The surface this antibody Fv covers is mostly helical, a mix of hydrophobic and charged side chains on 30S ribosomal protein S15 from Candidatus Legionella polyplacis.

Target sequence: MSNDSYIVKENINYDTGSVDVQISLMTSRIKYLTDHFKNNRNDFHSKLGLKKLVNKRKKLLKYLKRTNIDKYKEIIDNLNLRDSY

Starting design: VH: QVQLQQSGPELVRPGASVKISCKASGYNFTSYLMNWVKQRPGQGLEWIGWIYPLYGVTKYNEKFKGKATLTVDKSSSTAFMQLSSLTSEDSAVYFCATGFDEDLSYWGQGTTVTVSS VL: DIVMTQAAFSNPVTLGTSASISCRSSKSIVDNFGFTDLYWYLQRPGQSPQLLIYRVSNRASGVPDRFSGSGSGTDFALRISRVEAEDVGVYYCGQSTNGLFTFGTGTKLELK

Structure prediction before any mutation:
Amino acid sequence: MSNDSYIVKENINYDTGSVDVQISLMTSRIKYLTDHFKNNRNDFHSKLGLKKLVNKRKKLLKYLKRTNIDKYKEIIDNLNLRDSY
Amino acid sequence: QVQLQQSGPELVRPGASVKISCKASGYNFTSYLMNWVKQRPGQGLEWIGWIYPLYGVTKYNEKFKGKATLTVDKSSSTAFMQLSSLTSEDSAVYFCATGFDEDLSYWGQGTTVTVSS
Amino acid sequence: DIVMTQAAFSNPVTLGTSASISCRSSKSIVDNFGFTDLYWYLQRPGQSPQLLIYRVSNRASGVPDRFSGSGSGTDFALRISRVEAEDVGVYYCGQSTNGLFTFGTGTKLELK
């Protein structure tokens, strides 16, 4: 198994520990940016960045579901995310 | 409203340690990074590191590894920075700062540390 | 490590005129998500720094529209139209790529 997926190194800003720590940090920023962009339509570059951030979190959640289902269910519940990964 | 209230000024001797605090209110303390910044008199801003309060995970500017230690108390929404083996080079104002977009939107008032012989 | 270099200063500056402050990074600060986490801060005498501009060109809450940010890649600028007395202070650019903050050396804005 490729260990690159245990600690995801694709985003340097979020390379701060285990996958659950990374998902938690991403979720905090996604929640803020989602609310922020309700009235800031002109920042197209940051909206694209938000989409990429959401997609990266989706990949990490799919990885966590595959590798540690108990931790996955815990983080989905704690972060109030839909179990759709 | 977000507020960061720092502990008062410190006068300390060379070789000692000091621990300064930053009490946060008005937002979810555990969800966002808490940063620390140094500013020597008449000098610019120098980032020390951050701590993620939810997990206690830290990241340090390499220059400050071994000098600064960042901790939190989640129950009191308070971040701490300990500076060890103080020298005159550690005399500075120290700020805590946080933000919701990996920025530094909110700053404490600063804590002056004076290391005197 | 990313080094942020600022132009020395915009001295002298006359009230009501425009000022421009430059900031250059030693390498690209565009991350894998396309964010350019480049910030501008103002530190007025005796005060804590205040965020003015985030992600290159977005004004922080309460910041007047006479402040504007621009740039891309490695070259960035803060423009202040119609400089006012309250704009006196030191301007820092900063970046947070790789989870590491780096500040520029600061540019002092003084009035004649």
């Amino acid at each position: 198994m490729s260990n690159d997926s245990y600690i995801v190194k694709e985003n340097i800003n979020y390379d701060t520990g285990s996958v659950d720590v990374q998902i938690s940090l991403m979720t905090s920023r996604i929640k803020y940016l989602t609310d922020h962009f309700k009235n800031n339509r002109n920042d197209f570059h940051s909206k694209l960045g938000l989409k990429k951030l959401v997609n990266k979190r989706k990949k990490l959640l799919k990885y966590l579901k595959r590798t540690n289902i108990d931790k996955y269910k815990e983080i989905i519940d704690n972060l109030n995310l839909r179990d759709s990964y | 409203q977000v507020q960061l209230q720092q502990s008062g000024p410190e006068l300390v001797r060379p070789g000692a340690s000091v621990k300064i605090s930053c009490k946060a209110s008005g937002y979810n303390f555990t969800s966002y990074l808490m940063n620390w910044v140094k500013q020597r008199p008449g000098q610019g801003l120098e980032w020390i590191g951050w701590i993620y309060p939810l997990y206690g995970v830290t990241k340090y500017n390499e220059k400050f590894k071994g000098k600064a230690t960042l901790t939190v108390d989640k129950s009191s929404s308070t971040a701490f920075m300990q500076l060890s083996s103080l020298t005159s080079e550690d005399s500075a104002v120290y700020f805590c700062a946080t933000g919701f977009d990996e920025d530094l939107s909110y700053w404490g008032q600063g804590t002056t540390v004076t290391v005197s012989s | 490590d990313i080094v942020m270099t600022q132009a020395a200063f915009s001295n002298p500056v006359t009230l009501g005129t425009s000022a421009s402050i430059s900031c250059r990074s030693s390498k690209s600060i565009v991350d894998n998500f396309g964010f350019t986490d480049l910030y501008w801060y103002l530190q007025r005498p005796g005060q804590s720094p205040q965020l003015l501009i985030y992600r290159v060109s977005n004004r922080a809450s309460g910041v007047p529209d006479r402040f504007s940010g621009s740039g891309s890649g490695t070259d960035f600028a803060l423009r202040i139209s119609r400089v006012e007395a309250e704009d006196v202070g030191v301007y820092y650019c900063g970046q947070s790529t790789n989870g590491l903050f780096t500040f520029g050396t600061g540019t002092k804005l003084e009035l004649k």

Every structure and mutational effect here comes from computational prediction rather than measurement. Binder residues carry H: (heavy) or L: (light) and are numbered sequentially along each chain; unprefixed residues belong to the target.

## Mutant 1

Q: True or false: L:Asn32Tyr + L:Thr97Tyr + L:Gly99Ile would outperform the starting design.

A: False, it is predicted to do far worse. The original residues only graze the target, near Glu10, Asn13 and Lys52, and the mutant has no reliable pose. The larger side chains may crowd this edge.

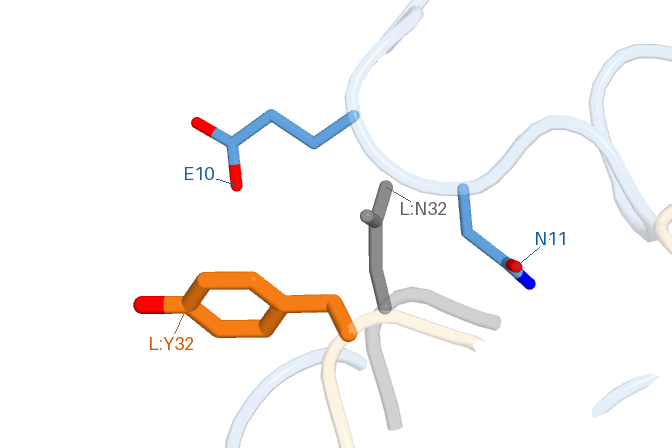
L:Asn32Tyr overlaid on the earlier pose, with the old side chain gray, the new one orange, and target Glu10 and Asn11 blue. The close-ups each come from a single predicted structure, whose polar contacts are dashed; a bond that most other predictions lack is treated as absent in the text.

## Mutant 2

Q: What comes of H:Phe100Pro + H:Asp103Gln + L:Asn58Asp?

A: No meaningful shift in predicted binding. The pose moves, with proline still against Tyr32 and glutamine now hydrogen-bonding to it. Hydrogen bonds to Asp43, Ser24 and Ser28 disappear, perhaps cancelling the gain.

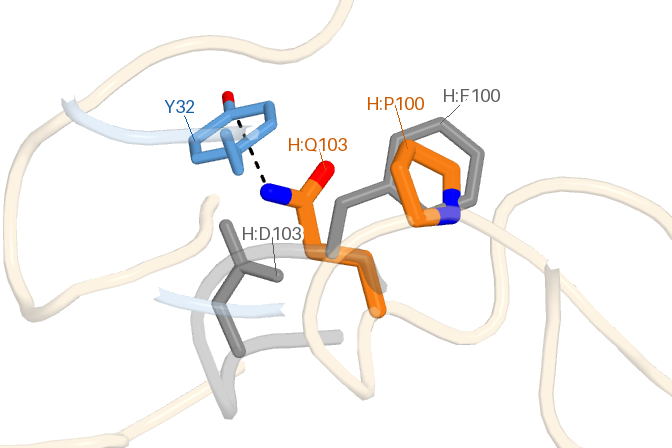
H:Phe100Pro and H:Asp103Gln beside Tyr32.

## Mutant 3

Q: Is it correct that L:Phe33Tyr + L:Phe35Tyr + L:Asn98Gly beats the starting design?

A: Incorrect; modelled binding is far worse. Originally, L:Phe33 rests on Tyr14, Lys52, Leu53 and Lys56, L:Phe35 on a patch around Leu33, and L:Asn98 on Ile12. Burying new hydroxyls could be costly, but no dependable pose emerges to confirm that.

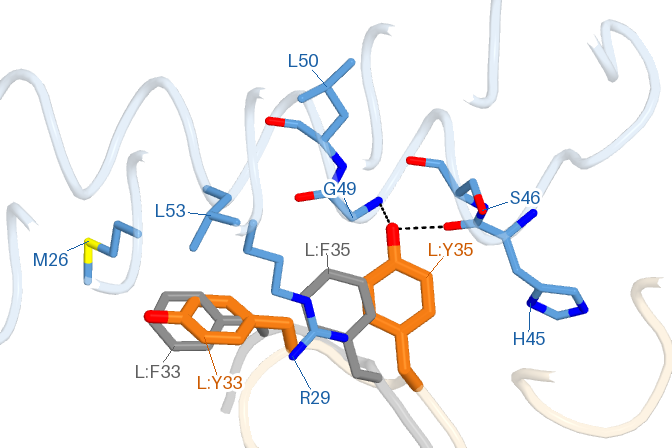
L:Phe33Tyr and L:Phe35Tyr overlaid on the earlier pose, near Arg29, Gly49 and Leu53.

## Mutant 4

Q: Does H:Ser31Phe make a better or a worse binder?

A: A better one, by prediction, and it becomes the working design. This CDR-H1 position keeps its backbone hydrogen bond to Ser28, while the new ring reaches Leu79, probably helping by covering hydrophobic surface.

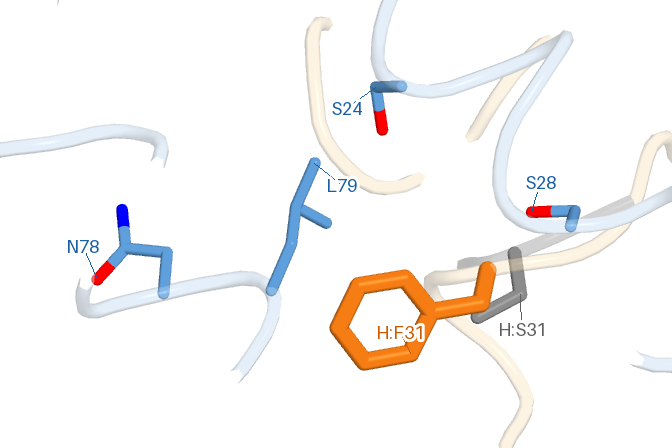
H:Ser31Phe with Ser24, Ser28, Asn78 and Leu79.

## Mutant 5

Q: What happens to affinity with H:Asp103Gln?

A: Predicted affinity falls. The aspartate has no lasting contact, whereas glutamine hydrogen-bonds to Tyr32. However, H:Phe31 and H:Tyr32 let go of Ser28, and H:Glu102 of Arg29, so the new bond seems to cost more than it brings.

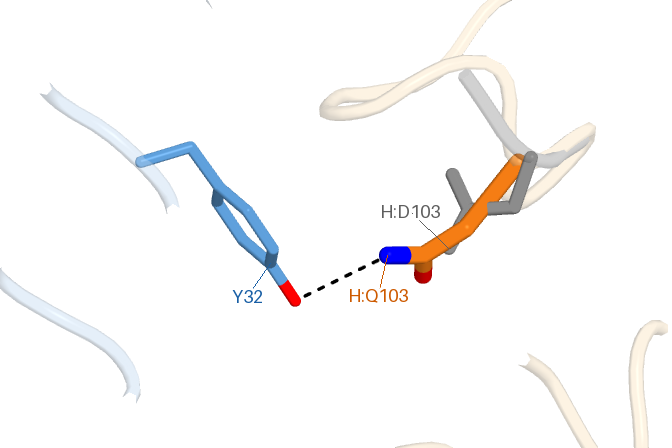
H:Asp103Gln beside Tyr32.

## Mutant 6

Q: Is H:Tyr55Ser + H:Phe100Pro + H:Asp103Gln a poorer binder than the working design?

A: No, it is predicted to be better, and all three mutations carry forward. In CDR-H2, serine trades the tyrosine's packing for a hydrogen bond to Asp20. Proline stays on Tyr32, which glutamine only brushes. The pose shifts, bringing H:Thr30 into hydrogen bonding with Asn78. The smaller serine may permit this move, though it is never tested alone.

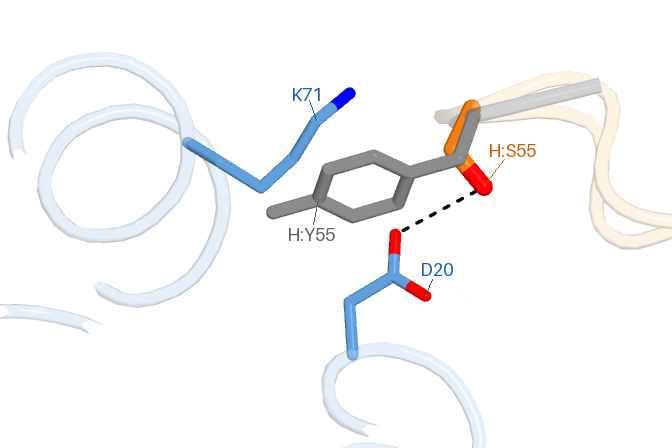
H:Tyr55Ser near Asp20 and Lys71, with the old binder overlaid on the new pose.

## Mutant 7

Q: True or false: H:Phe31Ile + H:Leu33Lys + H:Asp101Leu would outperform the working design.

A: False, it is expected to fare far worse. No convincing complex forms. Likely causes are the charge replacing H:Leu33, which lies on hydrophobic Val21 and Leu25, and removal of the H:Asp101 salt bridge to Arg29.

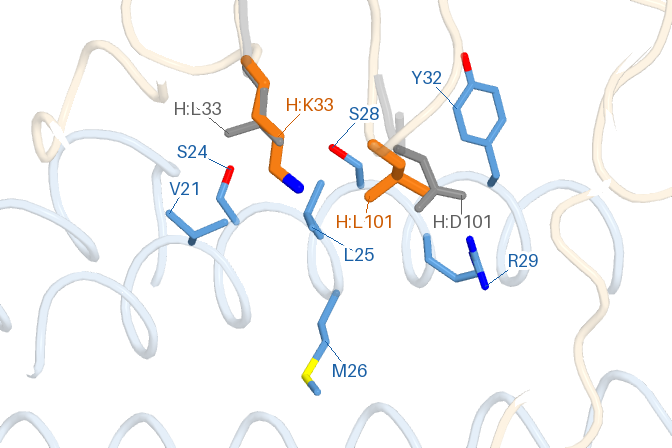
H:Asp101Leu and H:Leu33Lys overlaid on the earlier pose, near Val21, Leu25 and Arg29.

## Mutant 8

Q: What is the binding outcome of H:Tyr52Asp?

A: A large predicted reduction. The tyrosine nestles among Asp20, Val21, Ser24 and Ile75 and hydrogen-bonds to Asn78; with aspartate, the binder cannot be placed reliably. A short acid presumably leaves a gap and repels Asp20.

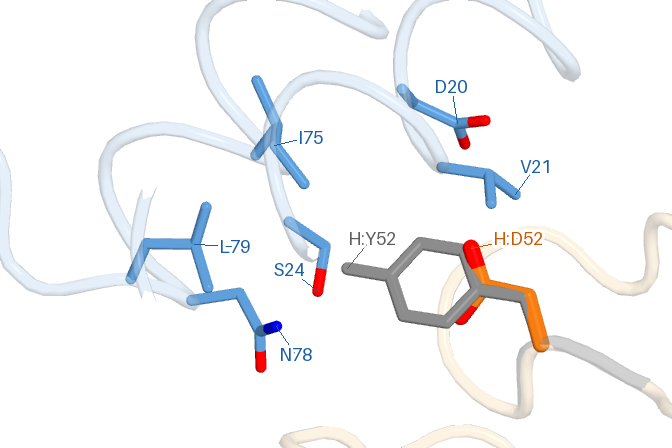
H:Tyr52Asp overlaid on the earlier pose, near Asp20, Val21, Ile75 and Asn78.

## Mutant 9

Q: Is it correct that H:Phe31Glu + H:Ser55Glu + L:Asp37Thr improves on the working design?

A: Incorrect; computed binding is far worse. In a shifted pose, H:Glu31 gains a salt bridge to Lys31, but H:Glu55 puts negative charge beside Asp20, and L:Thr37 gives up the salt bridge to Arg29. The electrostatic trade looks unfavorable.

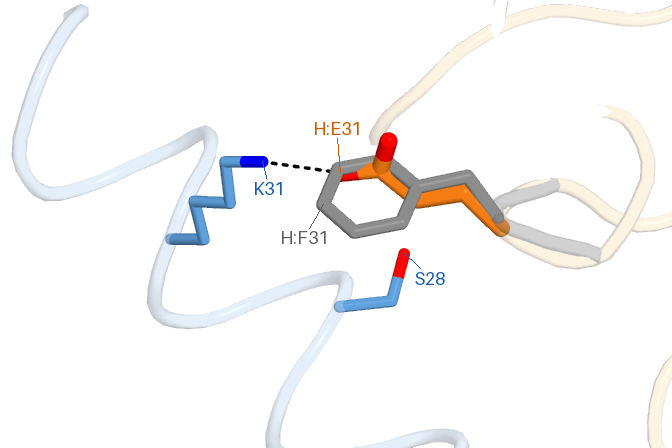
H:Phe31Glu near Ser28 and Lys31, with the old binder overlaid on the new pose.

## Mutant 10

Q: Would you judge H:Phe31Gly a better or a worse binder?

A: Worse, as modelled. Phenylalanine leans on Asn78 and bonds to Ser24 through its backbone, while glycine scarcely meets Ser24. H:Tyr52 also loses Ile75 and Asn78, suggesting that a side chain here steadies its neighbors.

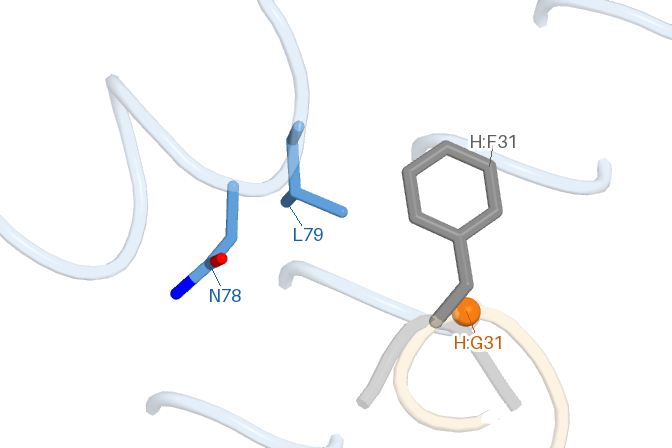
H:Phe31Gly beside Asn78 and Leu79.

## Mutant 11

Q: How does affinity respond to H:Leu54Pro + L:Phe35Trp + L:Asn98Asp?

A: It is predicted to fall sharply. Proline abandons the leucine's contacts with Glu74, Ile75 and Asn78, and H:Thr30 and H:Tyr52 lose contacts there too. Tryptophan adds Leu50, and L:98 stays disengaged, so the loosened heavy chain is the likeliest cause.

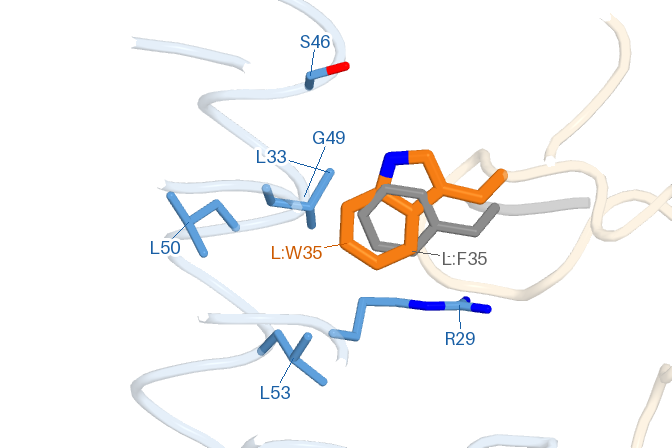
L:Phe35Trp among Arg29, Leu33, Leu50 and Leu53.

## Mutant 12

Q: Is H:Phe31Ile a poorer binder than the working design?

A: No, the two are predicted to be equivalent, and phenylalanine stays. Isoleucine loses the packing against Asn78 but keeps the backbone bond to Ser24, so the ring appears dispensable in this pose.

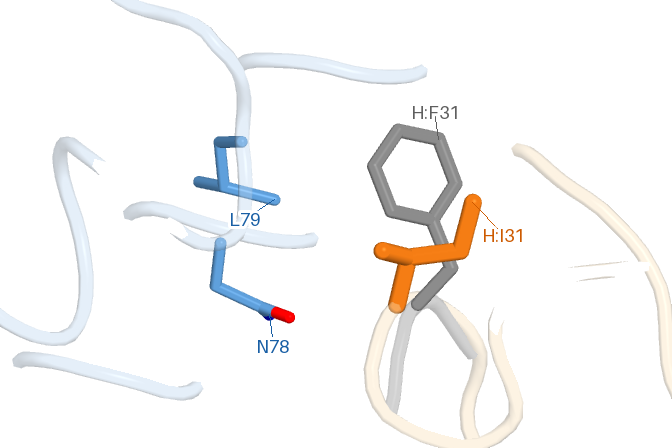
H:Phe31Ile beside Asn78 and Leu79.

## Mutant 13

Q: True or false: H:Leu54Ile + H:Ser55Thr + L:Phe33Gly would outperform the working design.

A: False, predicted binding is far weaker. The heavy-chain mutations are conservative, but glycine deletes a ring lying across Met26, Lys52, Leu53 and Lys56. That is the main suspect, although the mutant offers no trustworthy pose to inspect.

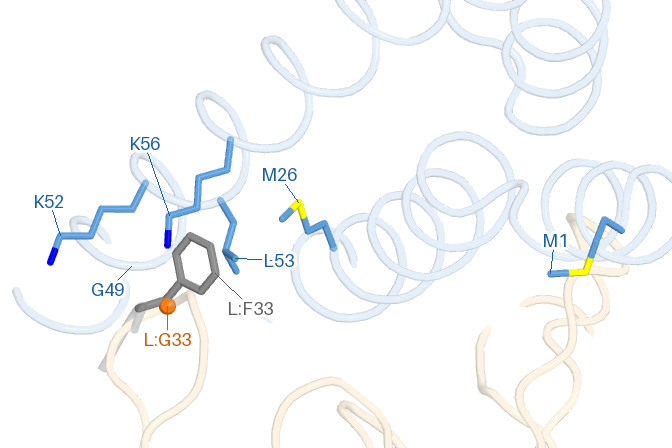
L:Phe33Gly with Met26, Lys52, Leu53 and Lys56.

## Mutant 14

Q: What is the outcome of H:Phe31Ile + H:Glu102Leu + L:Asn58Asp?

A: A predicted improvement, making this the working design. Isoleucine keeps the Ser24 backbone bond, L:Asp58 just grazes His36, and H:Asp101 gains a hydrogen bond to Tyr32. In CDR-H3, leucine replaces a charged residue against hydrophobic Leu25. That better match plausibly helps, but no mutant isolates it.

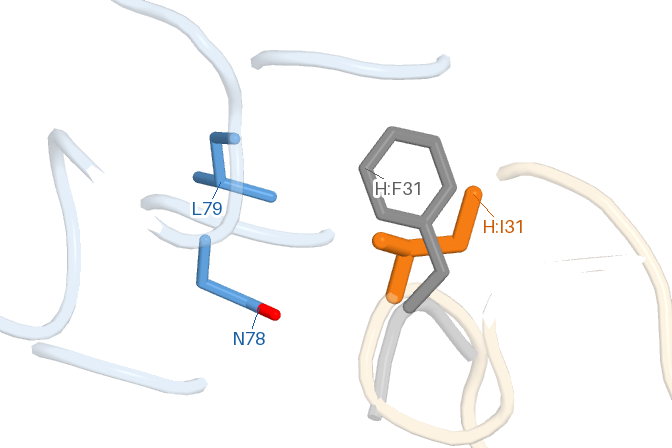
H:Phe31Ile near Asn78 and Leu79.

## Mutant 15

Q: Is it correct that H:Ile31Thr + L:Phe35Leu + L:Leu100Arg beats the working design?

A: Incorrect; it is predicted to underperform. Threonine preserves the Ser24 bond, and neither residue at L:100 holds the target. L:Leu35 keeps Arg29 and Gly49 but no longer reaches Leu33 or Leu53, which may explain the decline.

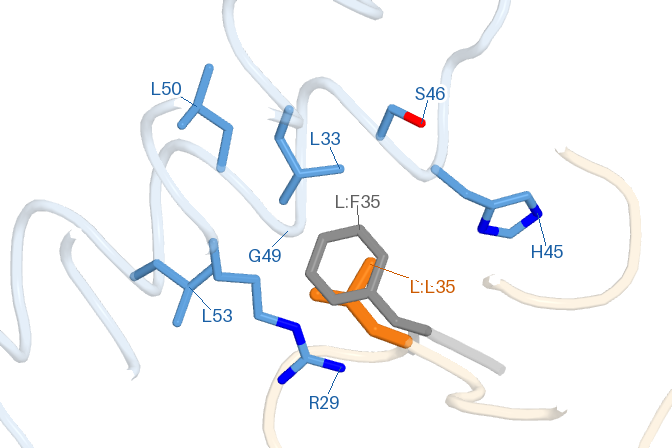
L:Phe35Leu among Arg29, Leu33, Gly49 and Leu53.

## Mutant 16

Q: Does H:Thr30Tyr + L:Phe33Met + L:Phe35Ile give a better or a worse binder?

A: A far worse one, as computed. Tyrosine swaps hydrogen bonding to Asn78 for packing, methionine loses Met26 and Lys56, and isoleucine retains only Arg29. These aliphatic replacements seem unable to cover what the flat CDR-L1 rings do.

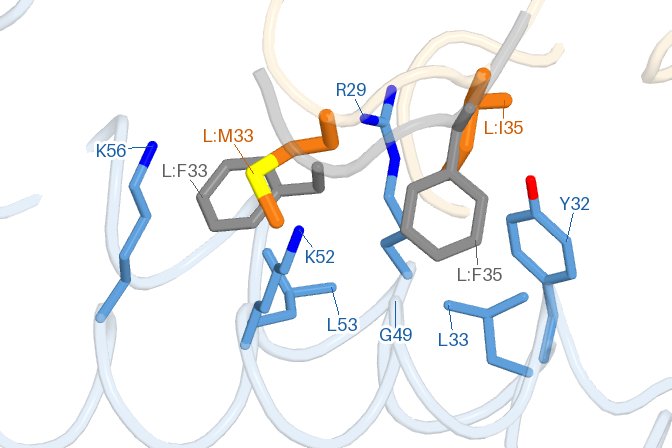
L:Phe33Met and L:Phe35Ile near Arg29, Leu33, Leu53 and Lys56.

## Mutant 17

Q: What happens to affinity with H:Thr30Ser + L:Asn32Phe + L:Tyr54His?

A: Predicted affinity holds steady, and the working design stands. Serine loses the Asn78 hydrogen bonds, phenylalanine only skims Asn11, Ile12 and Lys52, and histidine stays against Tyr32. New hydrogen bonds from H:Tyr52 to Ser24 and L:Asp58 to Tyr32 may compensate.

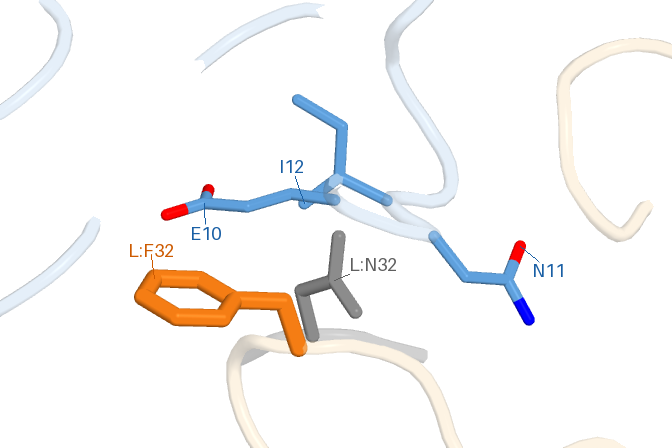
L:Asn32Phe near Glu10, Asn11 and Ile12.

## Mutant 18

Q: Is L:Phe33Tyr + L:Gly34Asn + L:Asp37Ser a poorer binder than the working design?

A: No, it is modelled as equivalent, and is not adopted. Tyrosine keeps Lys52 and Leu53 but loses Met26 and Lys56, asparagine drops a backbone bond to His45, and serine turns the Arg29 salt bridge into a hydrogen bond. The contacts do not explain why these losses cost so little.

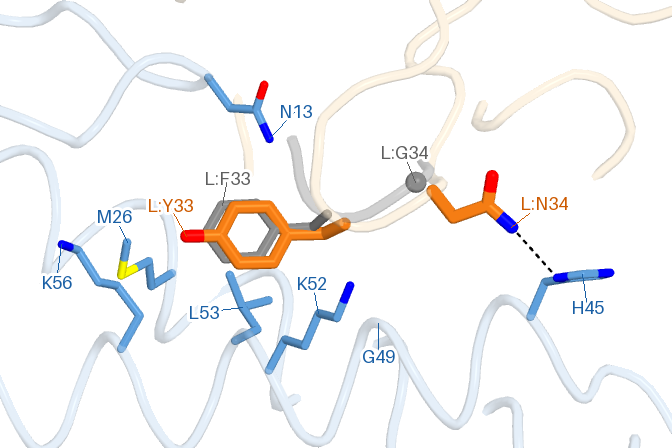
L:Phe33Tyr and L:Gly34Asn near His45, Lys52 and Leu53.

## What this target wants

The best design is mutant 14, predicted to bind far better than the start. It carries H:Ser31Ile + H:Tyr55Ser + H:Phe100Pro + H:Glu102Leu + H:Asp103Gln + L:Asn58Asp.

Final design: VH: QVQLQQSGPELVRPGASVKISCKASGYNFTIYLMNWVKQRPGQGLEWIGWIYPLSGVTKYNEKFKGKATLTVDKSSSTAFMQLSSLTSEDSAVYFCATGPDLQLSYWGQGTTVTVSS VL: DIVMTQAAFSNPVTLGTSASISCRSSKSIVDNFGFTDLYWYLQRPGQSPQLLIYRVSDRASGVPDRFSGSGSGTDFALRISRVEAEDVGVYYCGQSTNGLFTFGTGTKLELK

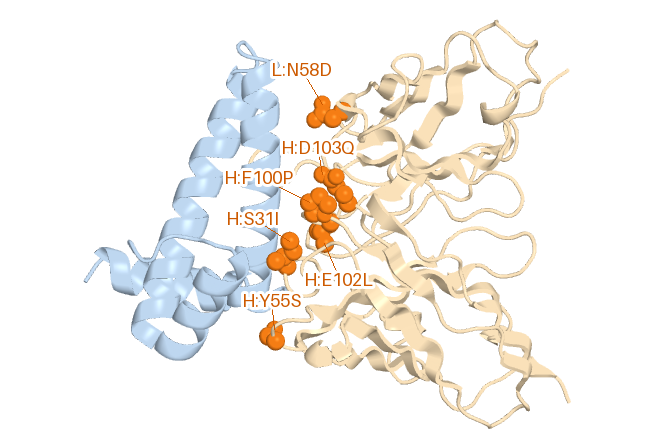
The final complex, with the target pale blue, the binder pale orange, and side chains that differ from the start as orange spheres.

On the heavy chain, the predictions favor hydrophobic cover for Val21, Leu25 and Ile75. The evidence is clearest for H:Tyr52, while combined mutations point to leucines at H:33, H:54 and H:102. They also favor a small, neutral hydrogen-bond donor at H:55 facing Asp20, and isoleucine or phenylalanine at H:31.

On the light chain, they favor aromatic rings at L:33 and L:35, spanning the surface around Leu33 and Leu53. Arg29 is met by the acids H:Asp101, L:Asp31 and L:Asp37, although serine is tolerated at L:37 in one combination.

The predictions argue against acids beside Asp20, charge against Val21 and Leu25, glycine at H:31, proline at H:54 and removal of the CDR-L1 rings, with the caution that most of these warnings come from mutations made together.